Q: The target is an oxidoreductase from Rhodobacterales, probably involved in sulfite reduction.

Target sequence: MTQIVSDFGFSPLDKVINYEFYDKASETTKAIDLPSDADLKLFVGDLNQLKIIRIDFPSFADGRGFTLAKLVRIRGFKGHLRAKGHIISDQYAMARRSGFDDVEISQDLADRQPEAEWLFRSNWKEYNFQKRVGFNKMLAINL

Starting antibody Fv, numbered sequentially along each chain: VH: QVQLVQSGAEVKKPGASVKVSCKAFGYTPSARPIHWVRQAPGQGLEWVGWIKLVNGDTNYAQKFQGRVTMTRDTSISTAYMELSRLRSDDTAVYYCARGTPQSYGLAIWGQGTMVTVSS VL: DIQMTQSPSSVSASVGDRVTIACRASESVFYYLNWYQQRPGKAPQLLIYAADNLESGVPSRFSGSGSGTDFTLTINSLQPEDFATYYCQQMSDGTATFGGGTKLEIK

The predicted pose of the binder on its target:
Amino acid sequence: MTQIVSDFGFSPLDKVINYEFYDKASETTKAIDLPSDADLKLFVGDLNQLKIIRIDFPSFADGRGFTLAKLVRIRGFKGHLRAKGHIISDQYAMARRSGFDDVEISQDLADRQPEAEWLFRSNWKEYNFQKRVGFNKMLAINL
Amino acid sequence: QVQLVQSGAEVKKPGASVKVSCKAFGYTPSARPIHWVRQAPGQGLEWVGWIKLVNGDTNYAQKFQGRVTMTRDTSISTAYMELSRLRSDDTAVYYCARGTPQSYGLAIWGQGTMVTVSS
Amino acid sequence: DIQMTQSPSSVSASVGDRVTIACRASESVFYYLNWYQQRPGKAPQLLIYAADNLESGVPSRFSGSGSGTDFTLTINSLQPEDFATYYCQQMSDGTATFGGGTKLEIK
């Protein structure tokens, strides 16, 4: 079963979310998929109509999704930002610092890197803020 | 199957410190943080912070920054919460709690530790 | 910190009634919202996690709904054991902030 990784560990992906590819979105779209090489100029509409943006990581060597997450936040997106695919536990803190709220991984990856490995590496706030202010607000300010 | 057992009640004077323990019993593969939550008499639940037993990382609610310290001893599966410079409004039941692999929320709670701060 | 506001602060109801309790977050928590029941003198018990998932052993008369900032706990056909205090809690931003609670009393 696909797992969602957050600051508090794994949870099974049991929510049905109908993502549309970002260049097919309409004004009523609430969830989009972005490939790692997405051109945000192709998205028609206000990013804040969306409840969730999911950015695909097609291979472990492809880090463009981290830059794209920062760009999405710079454009003022305040909704939920999810990374999906080939992300290892060592990258979780960087994903959070880049603006991701959680990470979606396959069961196969979750078996190879158990919850404890992800939790061991997940303290991303200690380096950036040392404050109580929400990380989304801090990321928007720091850019 | 997993149980969290806390240390006994404490009575303290203002200005002192208190250290509450939370020992995990039973089989658990979970590495999830131990949360500390307090409840003043007749009041609601207030999150204090969490500690990860795997590496000792902590996160504290801003209200408690500078007054709370959470530590652990992995050899005896025990987490600690220490609150310093106690005030009368720190009088509360202090709970430890943890999640499970099957649920996102705090499914496992200790019995609570009453801390009374009085002159 | 994300602020969680519950309403009402208390409600009186009879056995068999349908009760709804609202929870509002100061900013989006997506679906990372939990509900707890606390009986007098007892530790809280998890009822619902991730907005609408029932914890194991929780009766089906409990249900949760919502996402983002607005959430609802519903109890259908209230039973005598349901008279307790209910709390919502967010776990979205690495913190675990609780709402102020809703006390459910027998009419």

All structures and binding outcomes here are computed, not measured in the lab.

Would light F30H+G94F hurt how this binder sticks to the target?

A: Yes, it's predicted to hurt badly. Light Phe30 in CDR-L1 rests against the target's Ile17, Ile52 and His80, a largely greasy patch that probably suits polar histidine less well. Light Gly94 in CDR-L3 only skims the target. The candidate cannot be placed reliably, and neither edit can be blamed alone. The start remains the reference, the best design so far.

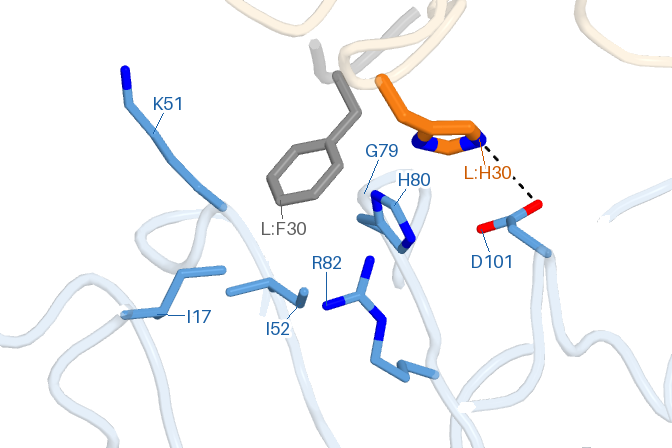
Light F30H near target Ile17, Ile52 and His80, with the old side chain gray, the new one orange and target residues blue. Each close-up shows one of several predicted models, with close polar atoms joined by dashes; the text follows the consensus of the predictions, so the two can differ.

Q: Where does light Y31D land relative to the reference?

A: Below it, by prediction. Light Tyr31 in CDR-L1 lies along target Lys15 and hydrogen-bonds to Arg82. Aspartate makes a salt bridge with Lys15 instead, but light Phe30 loses target Ile17, and light Asn53 loses its hydrogen bonds to target Asp14 and Lys15. The charge pair apparently cannot repay those losses.

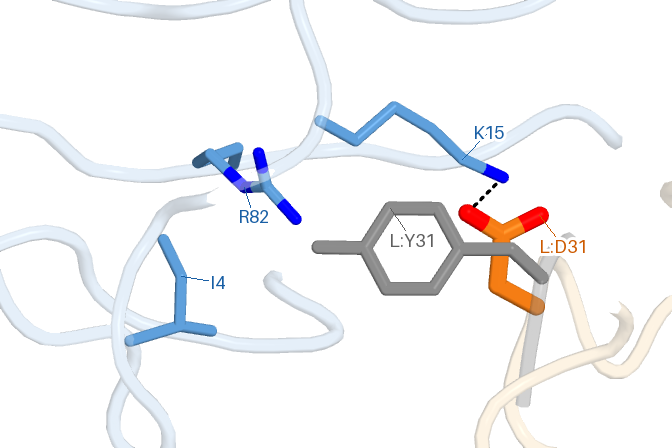
Light Y31D with target Ile4, Lys15 and Arg82.

Q: What is the expected outcome of heavy D57V + light Y31Q?

A: Binding is likely to be severely impaired. Heavy Asp57 in CDR-H2 touches target Asn123 and sits near the like-charged Glu126. Valine would remove that repulsion, while glutamine gives up the light Tyr31 ring. With no trustworthy model of this complex, contacts cannot explain the drop.

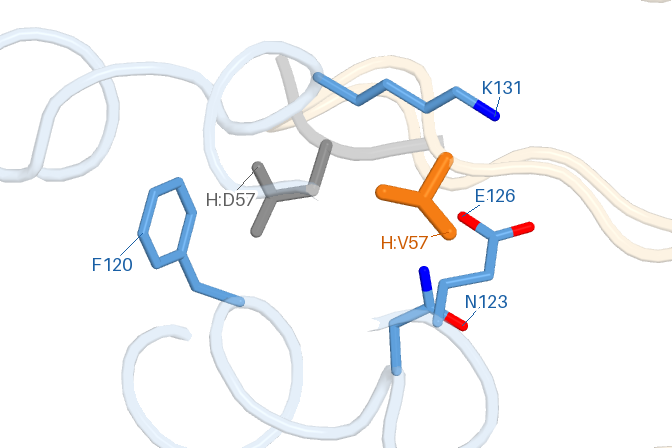
Heavy D57V with target Asn123, Glu126 and Lys131.

Q: Would heavy Y104N hurt binding?

A: No, it's predicted to help, actually. This CDR-H3 position leans on target Phe8 as either residue, and asparagine adds a hydrogen bond to target Ser11. A compact amide may fit better here, though that bond comes and goes in later models. This candidate becomes the reference.

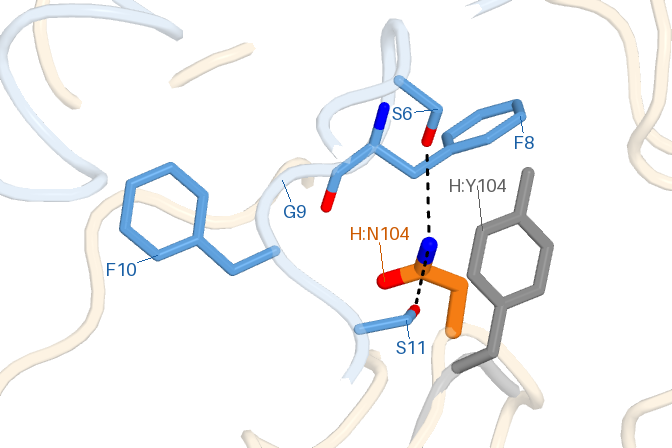
Heavy Y104N with target Phe8, Phe10 and Ser11.

Q: Where does light G94Y land?

A: On par, as modelled, so it is not kept. Where glycine hardly reaches the target, tyrosine presses against Ser6, Asp7, Phe8 and Arg96 and bonds to the backbone of Asp7 and Asp101. But the binder shifts: heavy Arg32 loses its salt bridge to target Glu115, and heavy Ala31 trades target Ala116 for Phe8. Gains and losses seem to cancel.

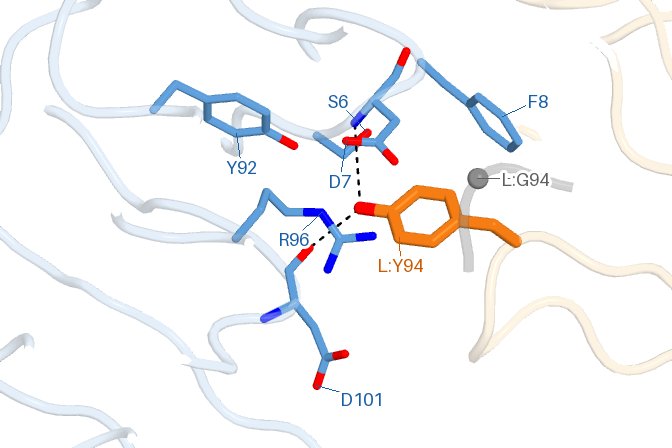
Light G94Y with target Asp7, Phe8, Arg96 and Asp101.

Q: What is expected of heavy R32K?

A: Likely improved binding relative to the reference. In CDR-H1, lysine keeps both of arginine's polar links, the hydrogen bond to target Phe10's backbone and the salt bridge with Glu115 on a target helix. No new contact accounts for the gain. The edit is carried forward alongside heavy Y104N.

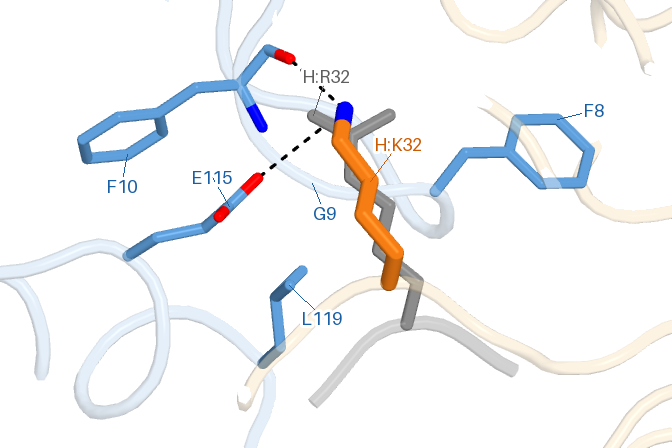
Heavy R32K with target Phe10 and Glu115.

Q: Would heavy A31V weaken the binder's hold?

A: No, likely no real effect. Heavy Ala31 in CDR-H1 already meets target Glu115 and Ala116. Valine also reaches target Leu119, as does heavy Pro33 in this model, but the extra nonpolar contact brings no predicted benefit. Alanine stays.

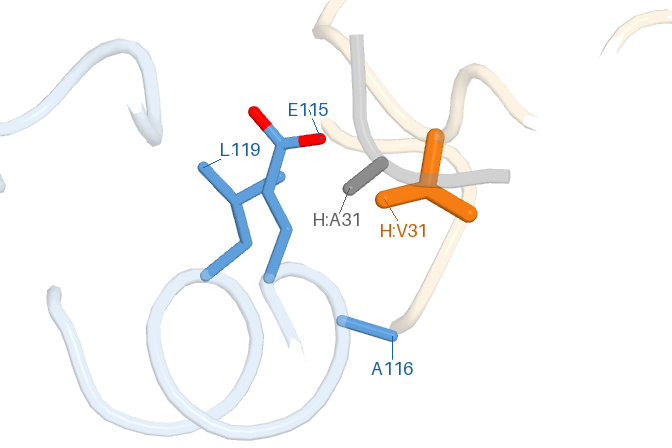
Heavy A31V with target Glu115, Ala116 and Leu119.

Q: Where does heavy N104E fall against the reference?

A: Far below it in the predictions. Heavy Asn104 sits against target Phe8, whereas the glutamate candidate has no dependable placement. Since tyrosine and asparagine are both accommodated, the trouble may be a charge forced to shed water beside a hydrophobic ring.

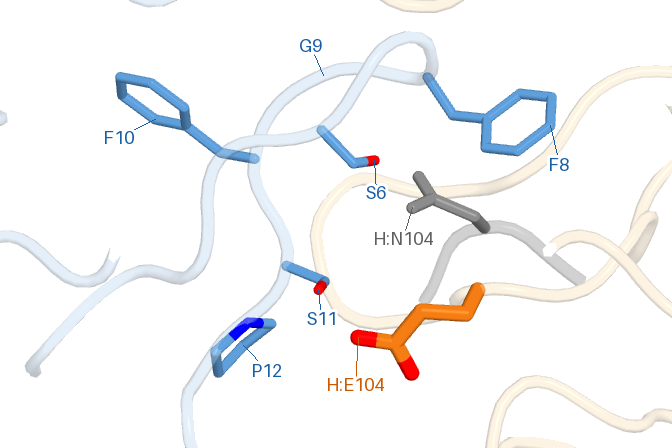
Heavy N104E laid onto the earlier design's pose, with target Phe8, Ser11 and Pro12.

Q: How is light Y31E+D93G expected to fare?

A: Likely comparable to the reference. Light Glu31 swaps tyrosine's contacts for a salt bridge with target Lys15, and light Asn53 again loses its hydrogen bonds. In CDR-L3, glycine gives up light Asp93's hold on target Asn136, while elsewhere heavy Asn104 regains target Ser11. Something may offset the missing tyrosine, but the edits cannot be separated. Neither is kept.

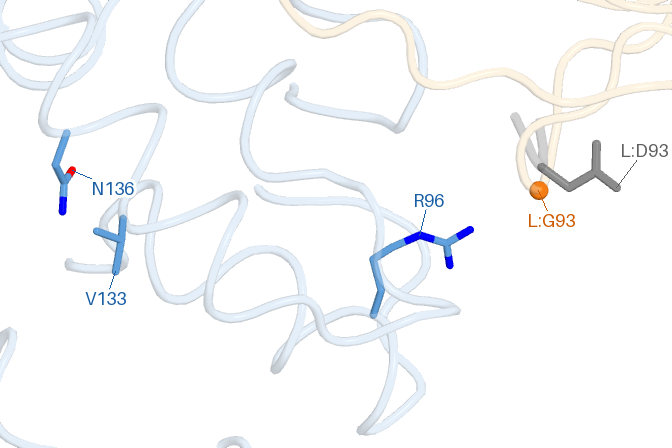
Light D93G with target Arg96, Val133 and Asn136.

Q: Would light F30M+S92W hurt binding?

A: Yes, a large loss is predicted. Methionine retains target Ile52 and His80 but loses phenylalanine's contacts with Ile17 and Lys51. Light Ser92 only grazes target Lys137, whereas the bulky tryptophan meets Asp101. Heavy Pro33 also comes away from target Phe8. Poorer coverage of the greasy patch, added bulk in CDR-L3, or both could be responsible.

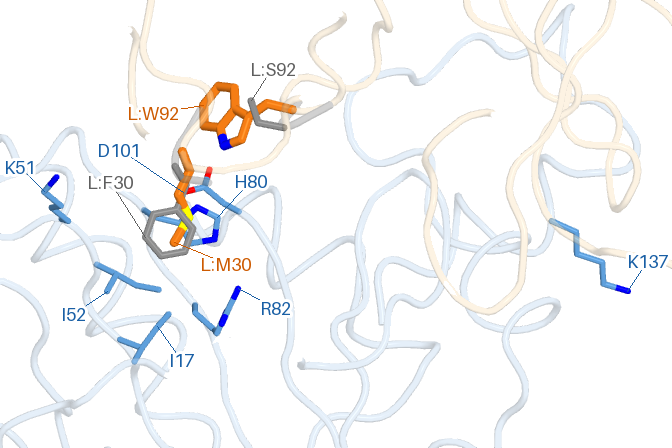
Light F30M+S92W with target Ile17, Ile52, His80 and Asp101.

Q: Where does heavy Q102S land?

A: Level with the reference, as computed. Both glutamine and serine merely brush target Pro12, so this CDR-H3 side chain probably contributes little. The reference is unchanged.

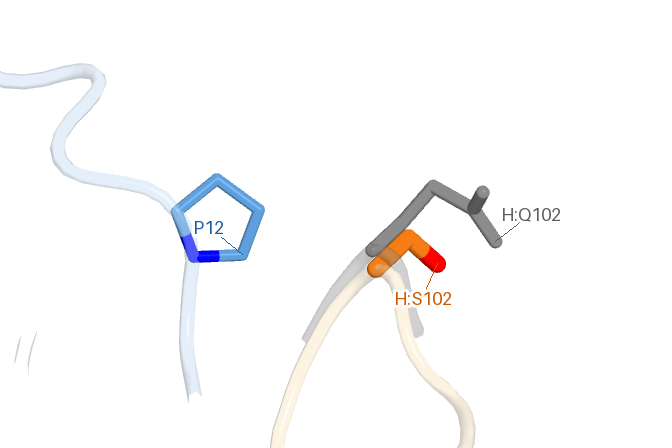
Heavy Q102S with target Pro12.

Q: What is the expected outcome of heavy N55S?

A: Binding is likely comparable. Asparagine and serine both rest against target Phe120 from CDR-H2, which suggests that either small polar residue serves. Asparagine stays.

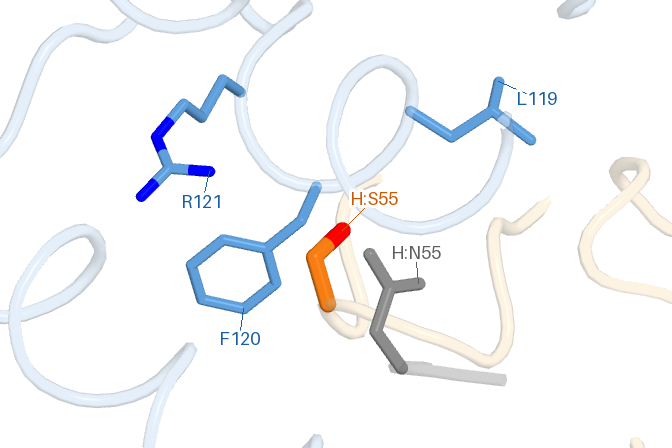
Heavy N55S with target Leu119, Phe120 and Arg121.

Q: Would heavy N59D hurt how the binder sticks?

A: No, little change is predicted. Heavy Asn59 in CDR-H2 has only a glancing contact with target Lys125. Aspartate could in principle pair with that lysine, but it makes no lasting contact with the target and is not adopted.

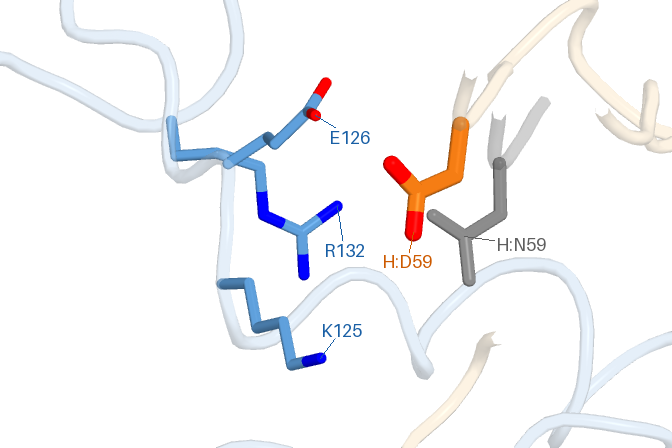
Heavy N59D with target Lys125, Glu126 and Arg132.

Q: Where does light Y32F+D93N stand relative to the reference?

A: Above it, by prediction. Light Phe32 in CDR-L1 keeps a ring against target His80, while giving up tyrosine's hydrogen bonds to Arg82 and Asp102. Light Asn93 hydrogen-bonds to target Arg96, where aspartate engaged Asn136. The hydroxyl appears dispensable in this pairing, though neither edit can take the credit alone. Both join the reference.

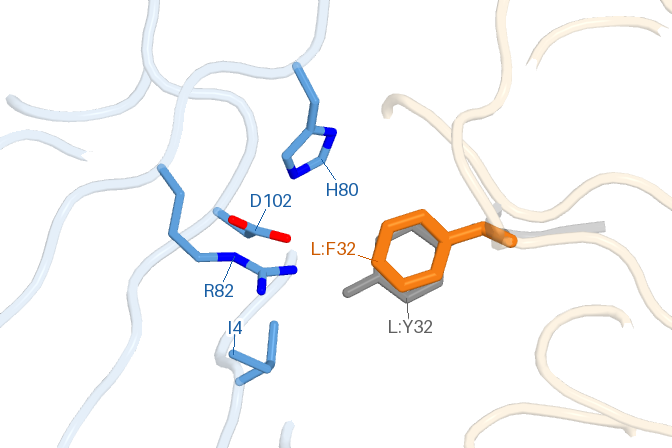
Light Y32F with target His80, Arg82 and Asp102.

Q: What is expected of light Y31Q on its own?

A: Likely impaired binding. Glutamine still touches target Lys15 and even hydrogen-bonds to it, but tyrosine's link to Arg82 is gone. So are the bonds from light Asn53 to target Asp14 and Lys15, and from light Ser67 to target Lys51. Tyrosine may steady its neighbours, since light Asn53 also lets go in the aspartate and glutamate candidates.

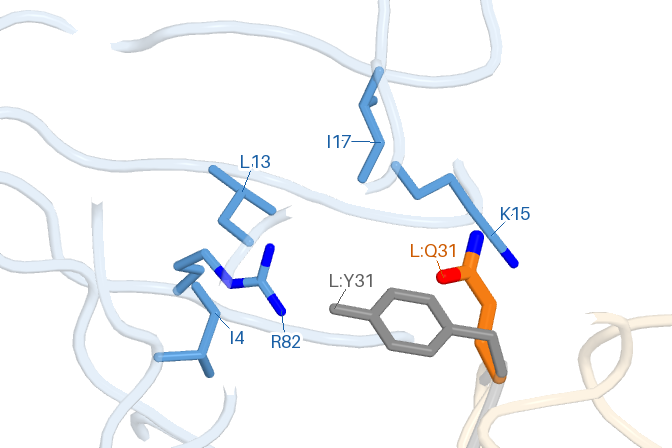
Light Y31Q with target Lys15, Ile17 and Arg82.

Q: Would light Y49T hurt binding?

A: No, it's expected to make no real difference. This framework tyrosine scarcely reaches target Asp14, and the shorter threonine has no consistent contact, so there seems little to lose. Tyrosine is retained.

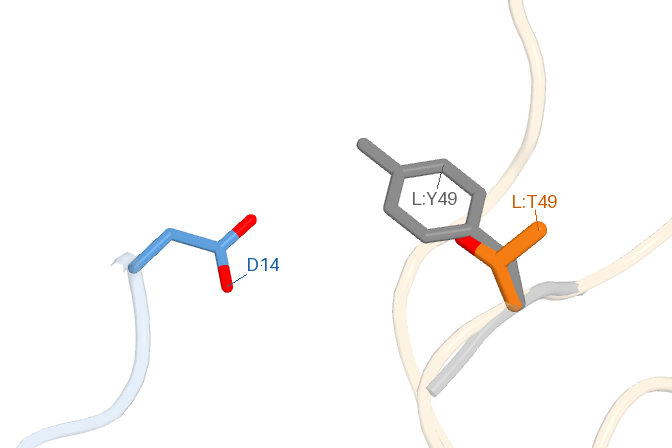
Light Y49T with target Asp14.

Q: Where does heavy K52N land?

A: On par in the predictions. Asparagine preserves this CDR-H2 lysine's hydrogen bonds to target Ser122 and the Leu119 backbone. Its packing against Leu119 goes, but heavy Trp50 gains target Asp7 and heavy Asn55 bonds to the Leu119 backbone. Hydrogen bonding seems to matter more here than charge. The reference keeps lysine.

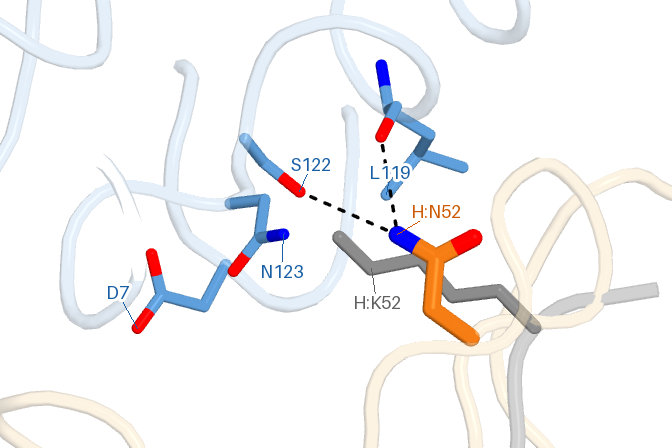
Heavy K52N with target Asp7, Leu119 and Ser122.

Q: Which design comes out best overall?

A: The one carrying heavy R32K+Y104N and light Y32F+D93N. It is predicted to bind far better than the start, with a confidently modelled interface.

Its sequence: VH: QVQLVQSGAEVKKPGASVKVSCKAFGYTPSAKPIHWVRQAPGQGLEWVGWIKLVNGDTNYAQKFQGRVTMTRDTSISTAYMELSRLRSDDTAVYYCARGTPQSNGLAIWGQGTMVTVSS VL: DIQMTQSPSSVSASVGDRVTIACRASESVFYFLNWYQQRPGKAPQLLIYAADNLESGVPSRFSGSGSGTDFTLTINSLQPEDFATYYCQQMSNGTATFGGGTKLEIK

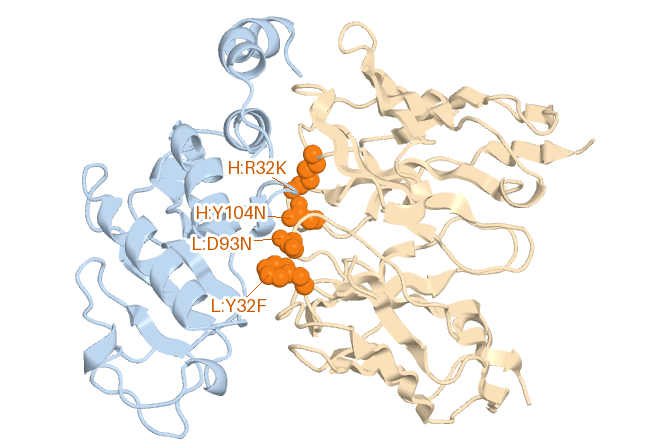
The whole final complex, with the target pale blue, the binder pale orange and side chains that differ from the start as orange spheres.

Q: What does this target want from a binder?

A: The predictions favor uncharged surroundings for target Phe8, supplied by heavy Pro33, His35, Trp50 and Asn104 and light Met91. At heavy 104, a small neutral amide does best. Along the target's helical stretch, they favor a positive residue at heavy 32, lysine over arginine, linking Glu115 to the Phe10 backbone. A hydrogen-bond donor at heavy 52 serves target Leu119 and Ser122, while heavy Val54 and a small polar residue at heavy 55 cover target Phe120.

On the light chain, they favor aromatic rings in CDR-L1: Phe30 over the target's isoleucine patch, Tyr31 reaching target Lys15 and Arg82, and Phe32 against target His80, paired with light Asn93 toward target Arg96. Light Asp52 and Asn53 supply polar partners for target Lys15.

The predictions argue against glutamate at heavy 104, against replacing light Tyr31 alone with aspartate or glutamine, and against giving up light Phe30 while adding a large ring to CDR-L3. Edits at the fringe, such as heavy 59, heavy 102 and light 49, change little, and added contact alone does not ensure better predicted binding.